Biochemist: What is the target?

Structural biologist: A DUF3224 domain-containing protein from Sebaldella, possibly just one domain of it. The binder is a nanobody.

Biochemist: Here are the sequences, each numbered sequentially, without antibody conventions.

Target: MNKTTLEVLSWDEPLIEDFSAENAVNIAKAKYKSTGWMRGTFTSVYLIHYTIYNPQKLHEVRSTFTGYTIFSGIINGKAGSITFLETGEHSKNSLISSLSIKPEAATNDFMGLEGSGKYTFENGQIILITEF

Starting nanobody: DVQLQASGGGSVQAGGSLRLSCVASQNILRMFEMGWYRQVPGSQRERVALIFGYFTFYAGSVEGRFTISRDNAKNSIYLQMNNLKPEDSAVYYCRAGYEGDYWGQGTQVTVSS

This is the structural model for those sequences.
């Protein structure tokens, strides 16, 4: 079990102007800088389904998401890129997440790598916990 | 370019409250990453609170006392600081991560015992 700290560099998601609070779908693009086990950049695109959408009351927002994330960088002296498939659910009190490597999409030193991960939050930081 | 203007600092006694505001010069609050940082002389800036999408994160030292919020109609984020302690004294900066790294000018918070 290996830990990577993610620092959010950007998050770009259009505001949904209809505040009717049900069944909205959106796309978010994110970029992260990573340190620790995986050192480099993460670039993500998420498809988000909001079952409860309220931009004025963030604690009421509920969603599910799926997405792809590409890591590019260094792990233990090896270099290349890894593509993750992500799925998850978010509410104020819960983030349930699953990341799985797509081994056919990995490059360079990571070709054929299989593994999984999940996000956790520790002391105001996003932590990716992985097993390769 | 984006300009960020922070305000709301001041002097309070320990146990008091302050609310910081950060206004953007254009609509960059379409759920972009935004945050509050603080710095005491001789130290590195430390992250206090972060908001991106519908996630919020806090430094452990302020969790439960500080609340970050966003008002997209006013292009603003806020930091509500309750139960202030002398160690919260610092210059506070707002930041936006929008295709670049943008910082507001600081606002001083001073908490006396």

Where is the site?

Structural biologist: It spans target strands carrying V8 to D12, H90 and F121, neighbouring loops, and helical L58 and H59. All structures and outcomes here come from computation, not from measurement.

Biochemist: What happens with nanobody mutations R30K in CDR1 and G53V, F55L and F57Y in CDR2?

Structural biologist: They are predicted to diminish binding. Neither this variant nor the start docks convincingly, so contacts cannot say why. The start remains the current lead.

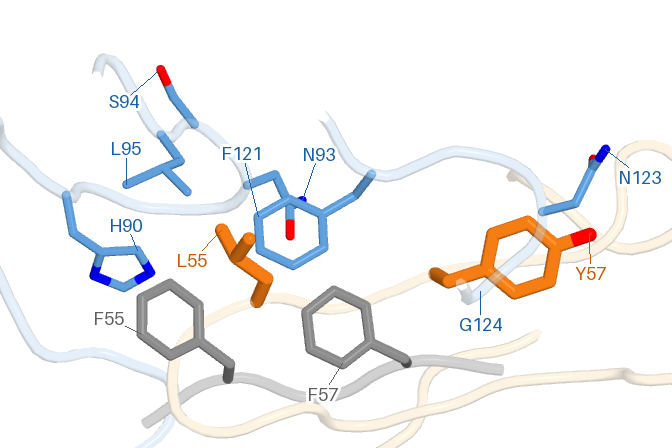
F55L and F57Y near target H90, L95 and F121, with old side chains gray, new ones orange and target residues blue. The close-ups each come from a single predicted structure, whose polar contacts are dashed; only those that persist from model to model count as bonds in the text.

Biochemist: And R30H with F52K, G53M and Y54M in CDR2?

Structural biologist: Predicted affinity is lower. Again there is no reliable pose to interpret, and the start stays.

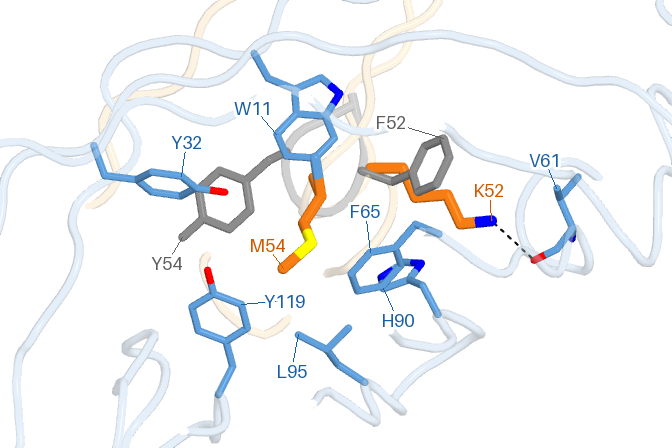
Y54M and F52K near target W11, Y32 and H90, with the old binder laid onto the new pose.

Biochemist: What about Y54S and Y58I, both in CDR2?

Structural biologist: The modelled interaction gets stronger, and a credible pose appears. S54 rests against target V61, while I58 makes no consistent contact. The small serine may fit where tyrosine is crowded, though neither mutation is isolated. This becomes the current lead.

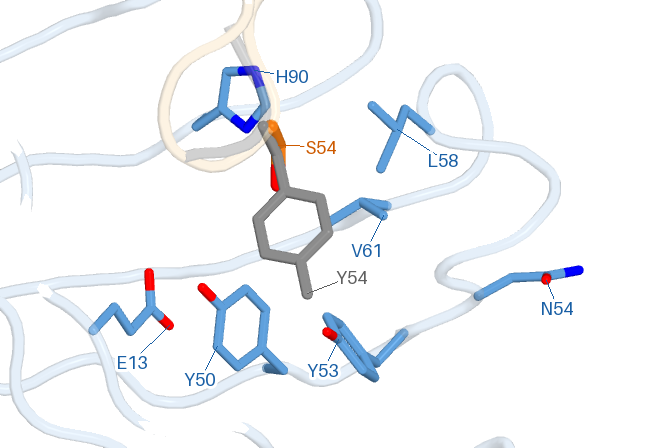
Y54S near target Y50, V61 and H90.

Biochemist: Suppose we add F55Y and F57L?

Structural biologist: Predicted affinity falls sharply. In the current lead, F55 lies against target H90 and L95, and F57 against N123 and G124. The variant has no dependable pose, leaving the cause unclear, and is dropped.

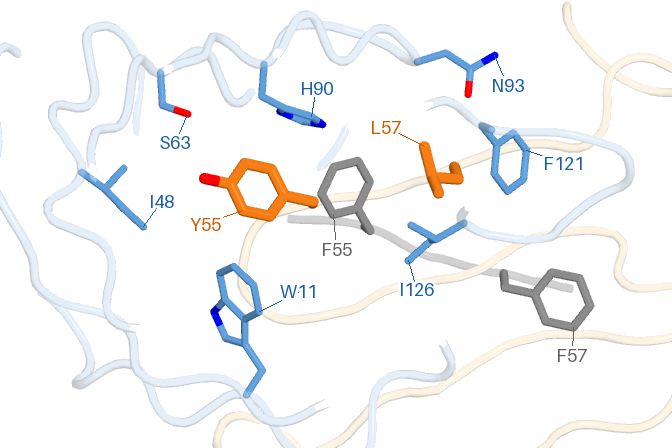
F55Y and F57L near target H90, N93 and F121.

Biochemist: How about F32D in CDR1 with F57H?

Structural biologist: The pair is predicted to diminish binding greatly, so the current lead stands. F32 only grazes target W11 and D12, but an aspartate there might be repelled by D12. Histidine also makes position 57 more polar. With the pose now uncertain, both explanations are guesses.

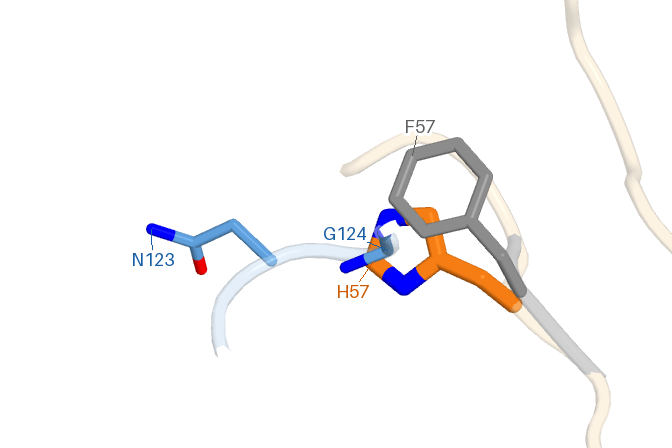
F57H near target N123 and G124, with the variant laid onto the earlier design's pose.

Biochemist: And S54R with R95D in CDR3?

Structural biologist: The modelled interaction gets much weaker, and the docking becomes unreliable. The current lead, which we keep, hydrogen-bonds through R95 to the backbone of target L9. Aspartate cannot donate that bond, and arginine may be too bulky for the place S54 occupies beside V61.

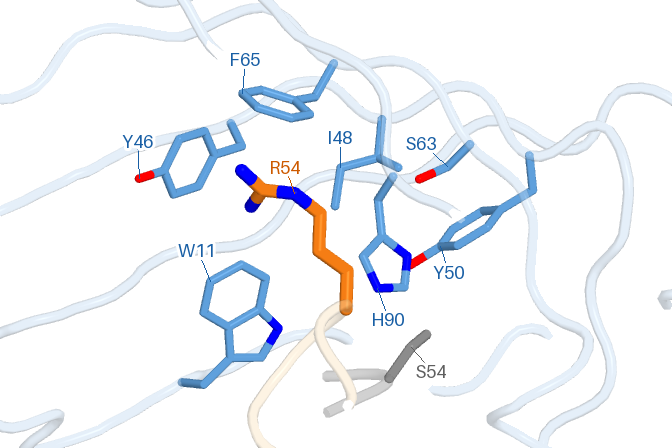
S54R near target Y50, S63 and H90.

Biochemist: What if F55Y and F57L come with E33I in CDR1 and Y98K in CDR3?

Structural biologist: That is predicted to boost binding greatly, giving a new current lead. Y55 keeps target H90 and L95 and adds W11 and F121. L57 trades N123 for the hydrophobic F121 and I126, still touching G124. I33 retains V8 and S10, though E33's contact and backbone bond with W11 go. K98 now bonds to W11 backbone to backbone, and forms a salt bridge with D12, which tyrosine merely touched.

Elsewhere, nanobody F52 reaches I126, S54 hydrogen-bonds to H90, and I58 makes a backbone bond with G124, while N72 loses L15 and R95 loses L9. Since F55Y and F57L fare badly as a pair, their effect evidently depends on position 33, 98 or both.

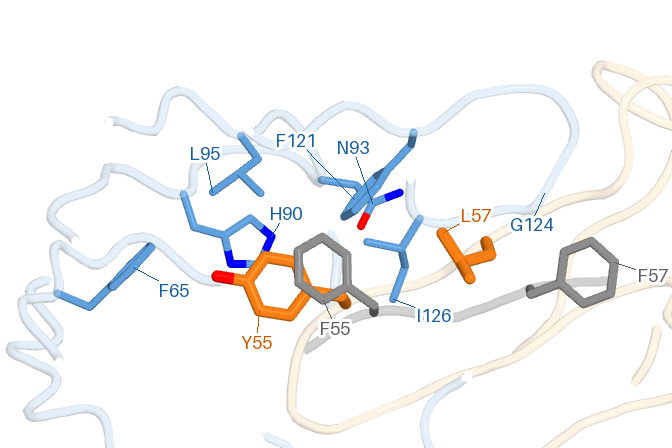
F55Y and F57L near target H90, L95, F121 and I126.

Biochemist: What do the reversions I33E and S54Y do?

Structural biologist: Predicted affinity is far lower, so neither is kept. E33 touches target V8 but loses S10. Y54 reaches E13, Y50, Y53, L58 and V61, yet gives up serine's bond to H90. Nanobody Y55 also loses F121, and K98 its W11 bond and D12 salt bridge. The larger ring may gain its contacts by displacing the rest of the interface.

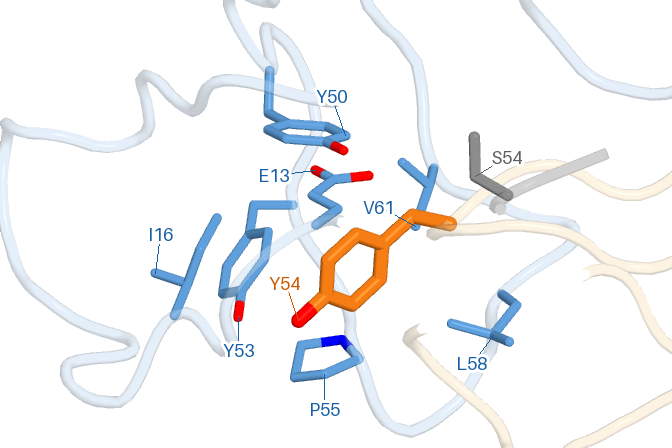
S54Y near target E13, Y50, Y53, L58 and V61.

Biochemist: And S54I with Y55W?

Structural biologist: Here the modelled interaction gets weaker, and the current lead holds. W55 meets the same target residues as tyrosine. I54 adds Y50 and L58 but cannot hydrogen-bond to H90. Nanobody L29 loses L15, F52 loses I126, and K98 its W11 bond, suggesting that the extra bulk disturbs the fit.

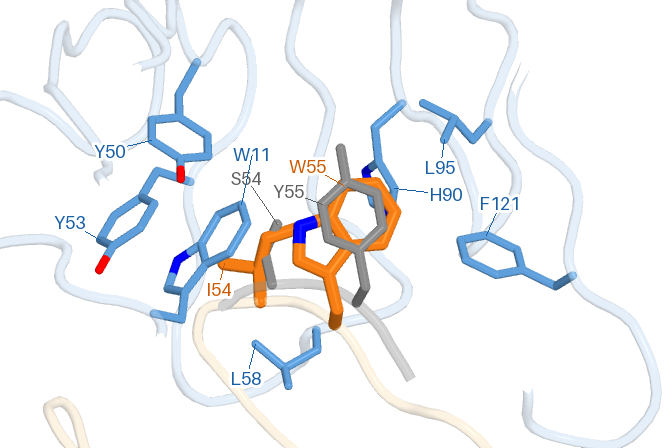
Y55W and S54I near target W11, Y50, L58 and H90.

Biochemist: What about T56D and L57Y in CDR2?

Structural biologist: They are predicted to diminish binding substantially and are discarded. In the current lead, T56 has a backbone hydrogen bond with target N93, and L57 nestles against F121, G124 and I126. A larger, polar-tipped ring may suit that patch poorly, but no trustworthy pose remains to check.

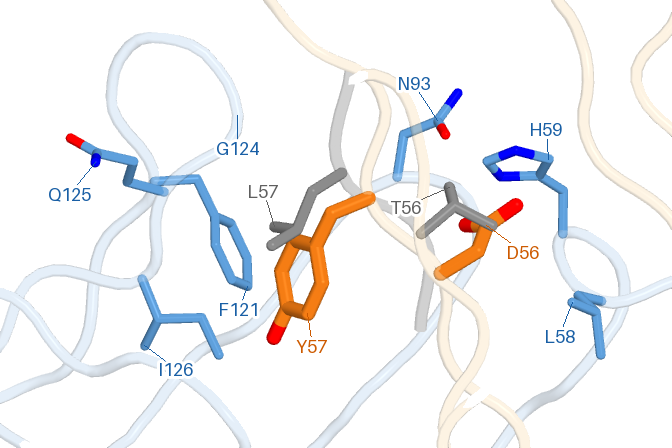
L57Y and T56D near target N93, F121 and I126.

Biochemist: How do I33N, Y55Q, L57K and, also in CDR2, I51Y fare?

Structural biologist: Predicted affinity drops steeply, and the placement is unresolved. Polar side chains replace those covering target V8, L95, F121 and I126, and tyrosine enlarges the residue touching L58. Lost hydrophobic contact is a plausible cause. We keep the current lead.

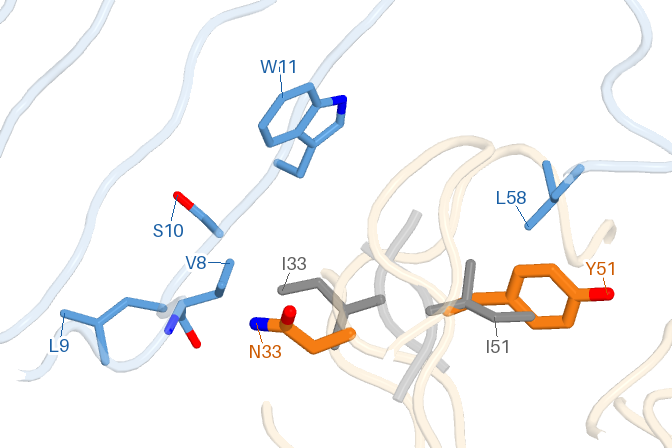
I33N and I51Y near target V8, S10 and L58, with the variant laid onto the earlier design's pose.

Biochemist: And G53I, T56I and K98G?

Structural biologist: Predicted affinity is higher, and this becomes the current lead. I53 sits against target W11, where glycine only brushed W11 and L58. I56 loses the N93 bond and has no stable contact. G98 gives up the D12 salt bridge but keeps the W11 bond, which needs no side chain.

CDR1 gains too: L29 meets Q56, F32 meets L58, and R30 bonds to the E13 backbone. Meanwhile I51 loses L58, S54 loses V61, and I58 loses its G124 bond. Better burial of W11 may help, but the mutations share the credit.

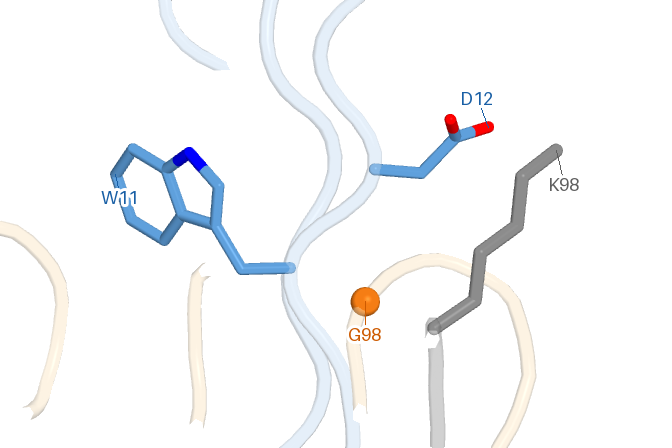
K98G near target W11 and D12.

Biochemist: What about L29S and F32I in CDR1, with F52R and Y55F?

Structural biologist: The modelled interaction weakens markedly, with no clear docking, so they are set aside. In the current lead, L29 covers target L15, F19 and Q56; F32 covers W11, E13 and L58; and F52 covers V8, W11, Y32 and I126. Shrinking or charging these residues probably costs nonpolar contact. F55 also lacks the hydroxyl that Y55 can offer H90.

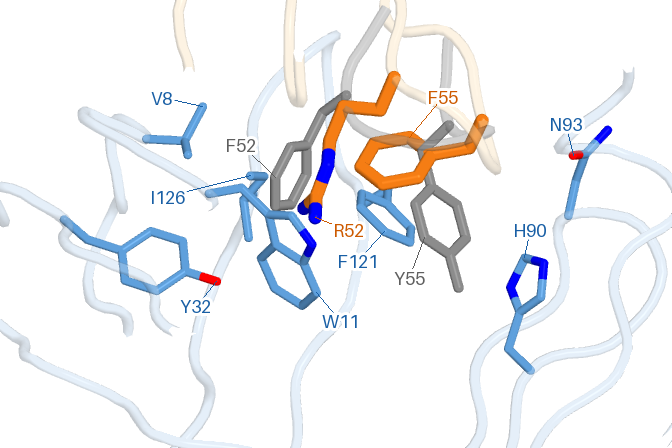
Y55F and F52R near target W11, Y32 and H90, with the variant laid onto the earlier design's pose.

Biochemist: And I33F, F52L and L57V?

Structural biologist: These are predicted to diminish binding severely and are not kept. All remain hydrophobic, so shape may matter: phenylalanine could crowd target V8 and S10, while the smaller residues could leave gaps at W11, F121 and I126. The pose is too uncertain to tell.

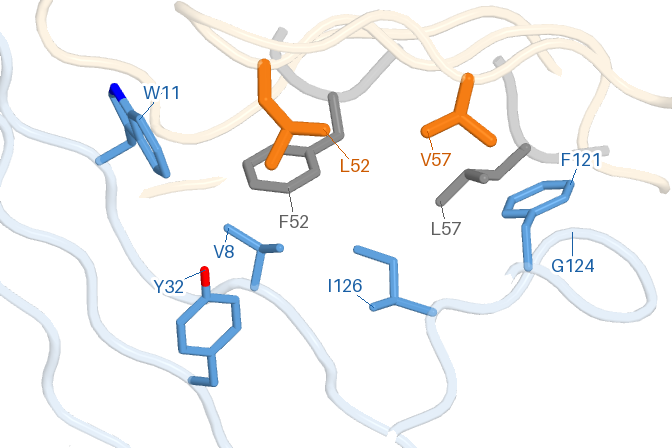
F52L and L57V near target W11, Y32, F121 and I126.

Biochemist: What of S54K with L57D?

Structural biologist: Predicted affinity is much lower, and the variant finds no settled position. S54 in the current lead touches target L58 and H59 and hydrogen-bonds to H90 and N93. Lysine is probably too long there, and aspartate would bring charge to F121 and I126. Both are dropped.

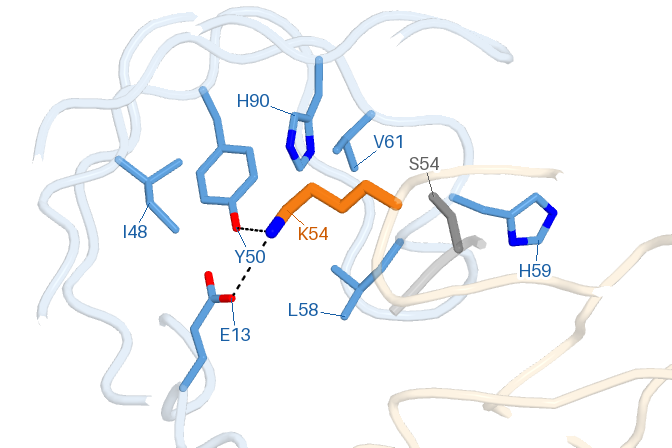
S54K near target L58, H59 and H90.

Biochemist: Which design comes out best overall?

Structural biologist: The one carrying E33I, G53I, Y54S, F55Y, T56I, F57L, Y58I and Y98G. Its predicted affinity is far above the start's, and its interface is confidently modelled.

Final nanobody: DVQLQASGGGSVQAGGSLRLSCVASQNILRMFIMGWYRQVPGSQRERVALIFISYILIAGSVEGRFTISRDNAKNSIYLQMNNLKPEDSAVYYCRAGGEGDYWGQGTQVTVSS

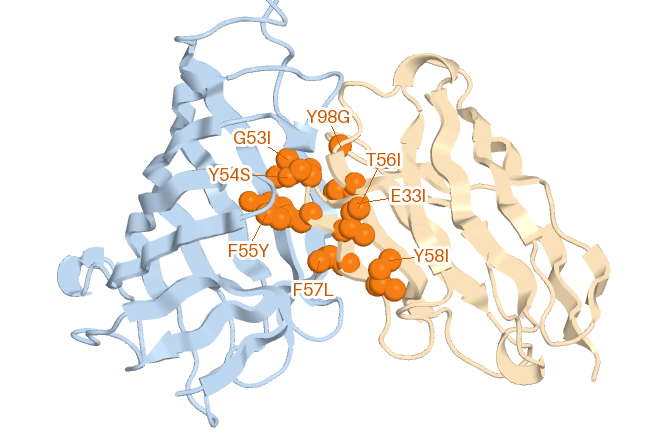
The whole final complex, with the target pale blue, the binder pale orange and side chains that differ from the start as orange spheres.

Biochemist: So what does this target want from a binder?

Structural biologist: The predictions favor well-fitted hydrophobic contact, centered on CDR2. Nanobody F32, F52 and I53 surround target W11, I33 covers V8, and L29 covers L15 and F19. They favor a small hydrogen-bonding serine at 54 beside target H90 and N93, tyrosine at 55 against H90, L95 and F121, and leucine at 57 against F121 and I126.

Polar anchors complete the interface: nanobody R30 pairs with target D12, while R95 and G98 bond to the backbone of V8 and W11. Position 98 can do without a charge, and I56 and I58 make no steady contact.

The predictions disfavor bulk at 54, charge at 52 or 57, and shrinking the hydrophobic anchors. Because mutations always come in groups here, these preferences are inferences, and a pair that fails in one background can succeed in another.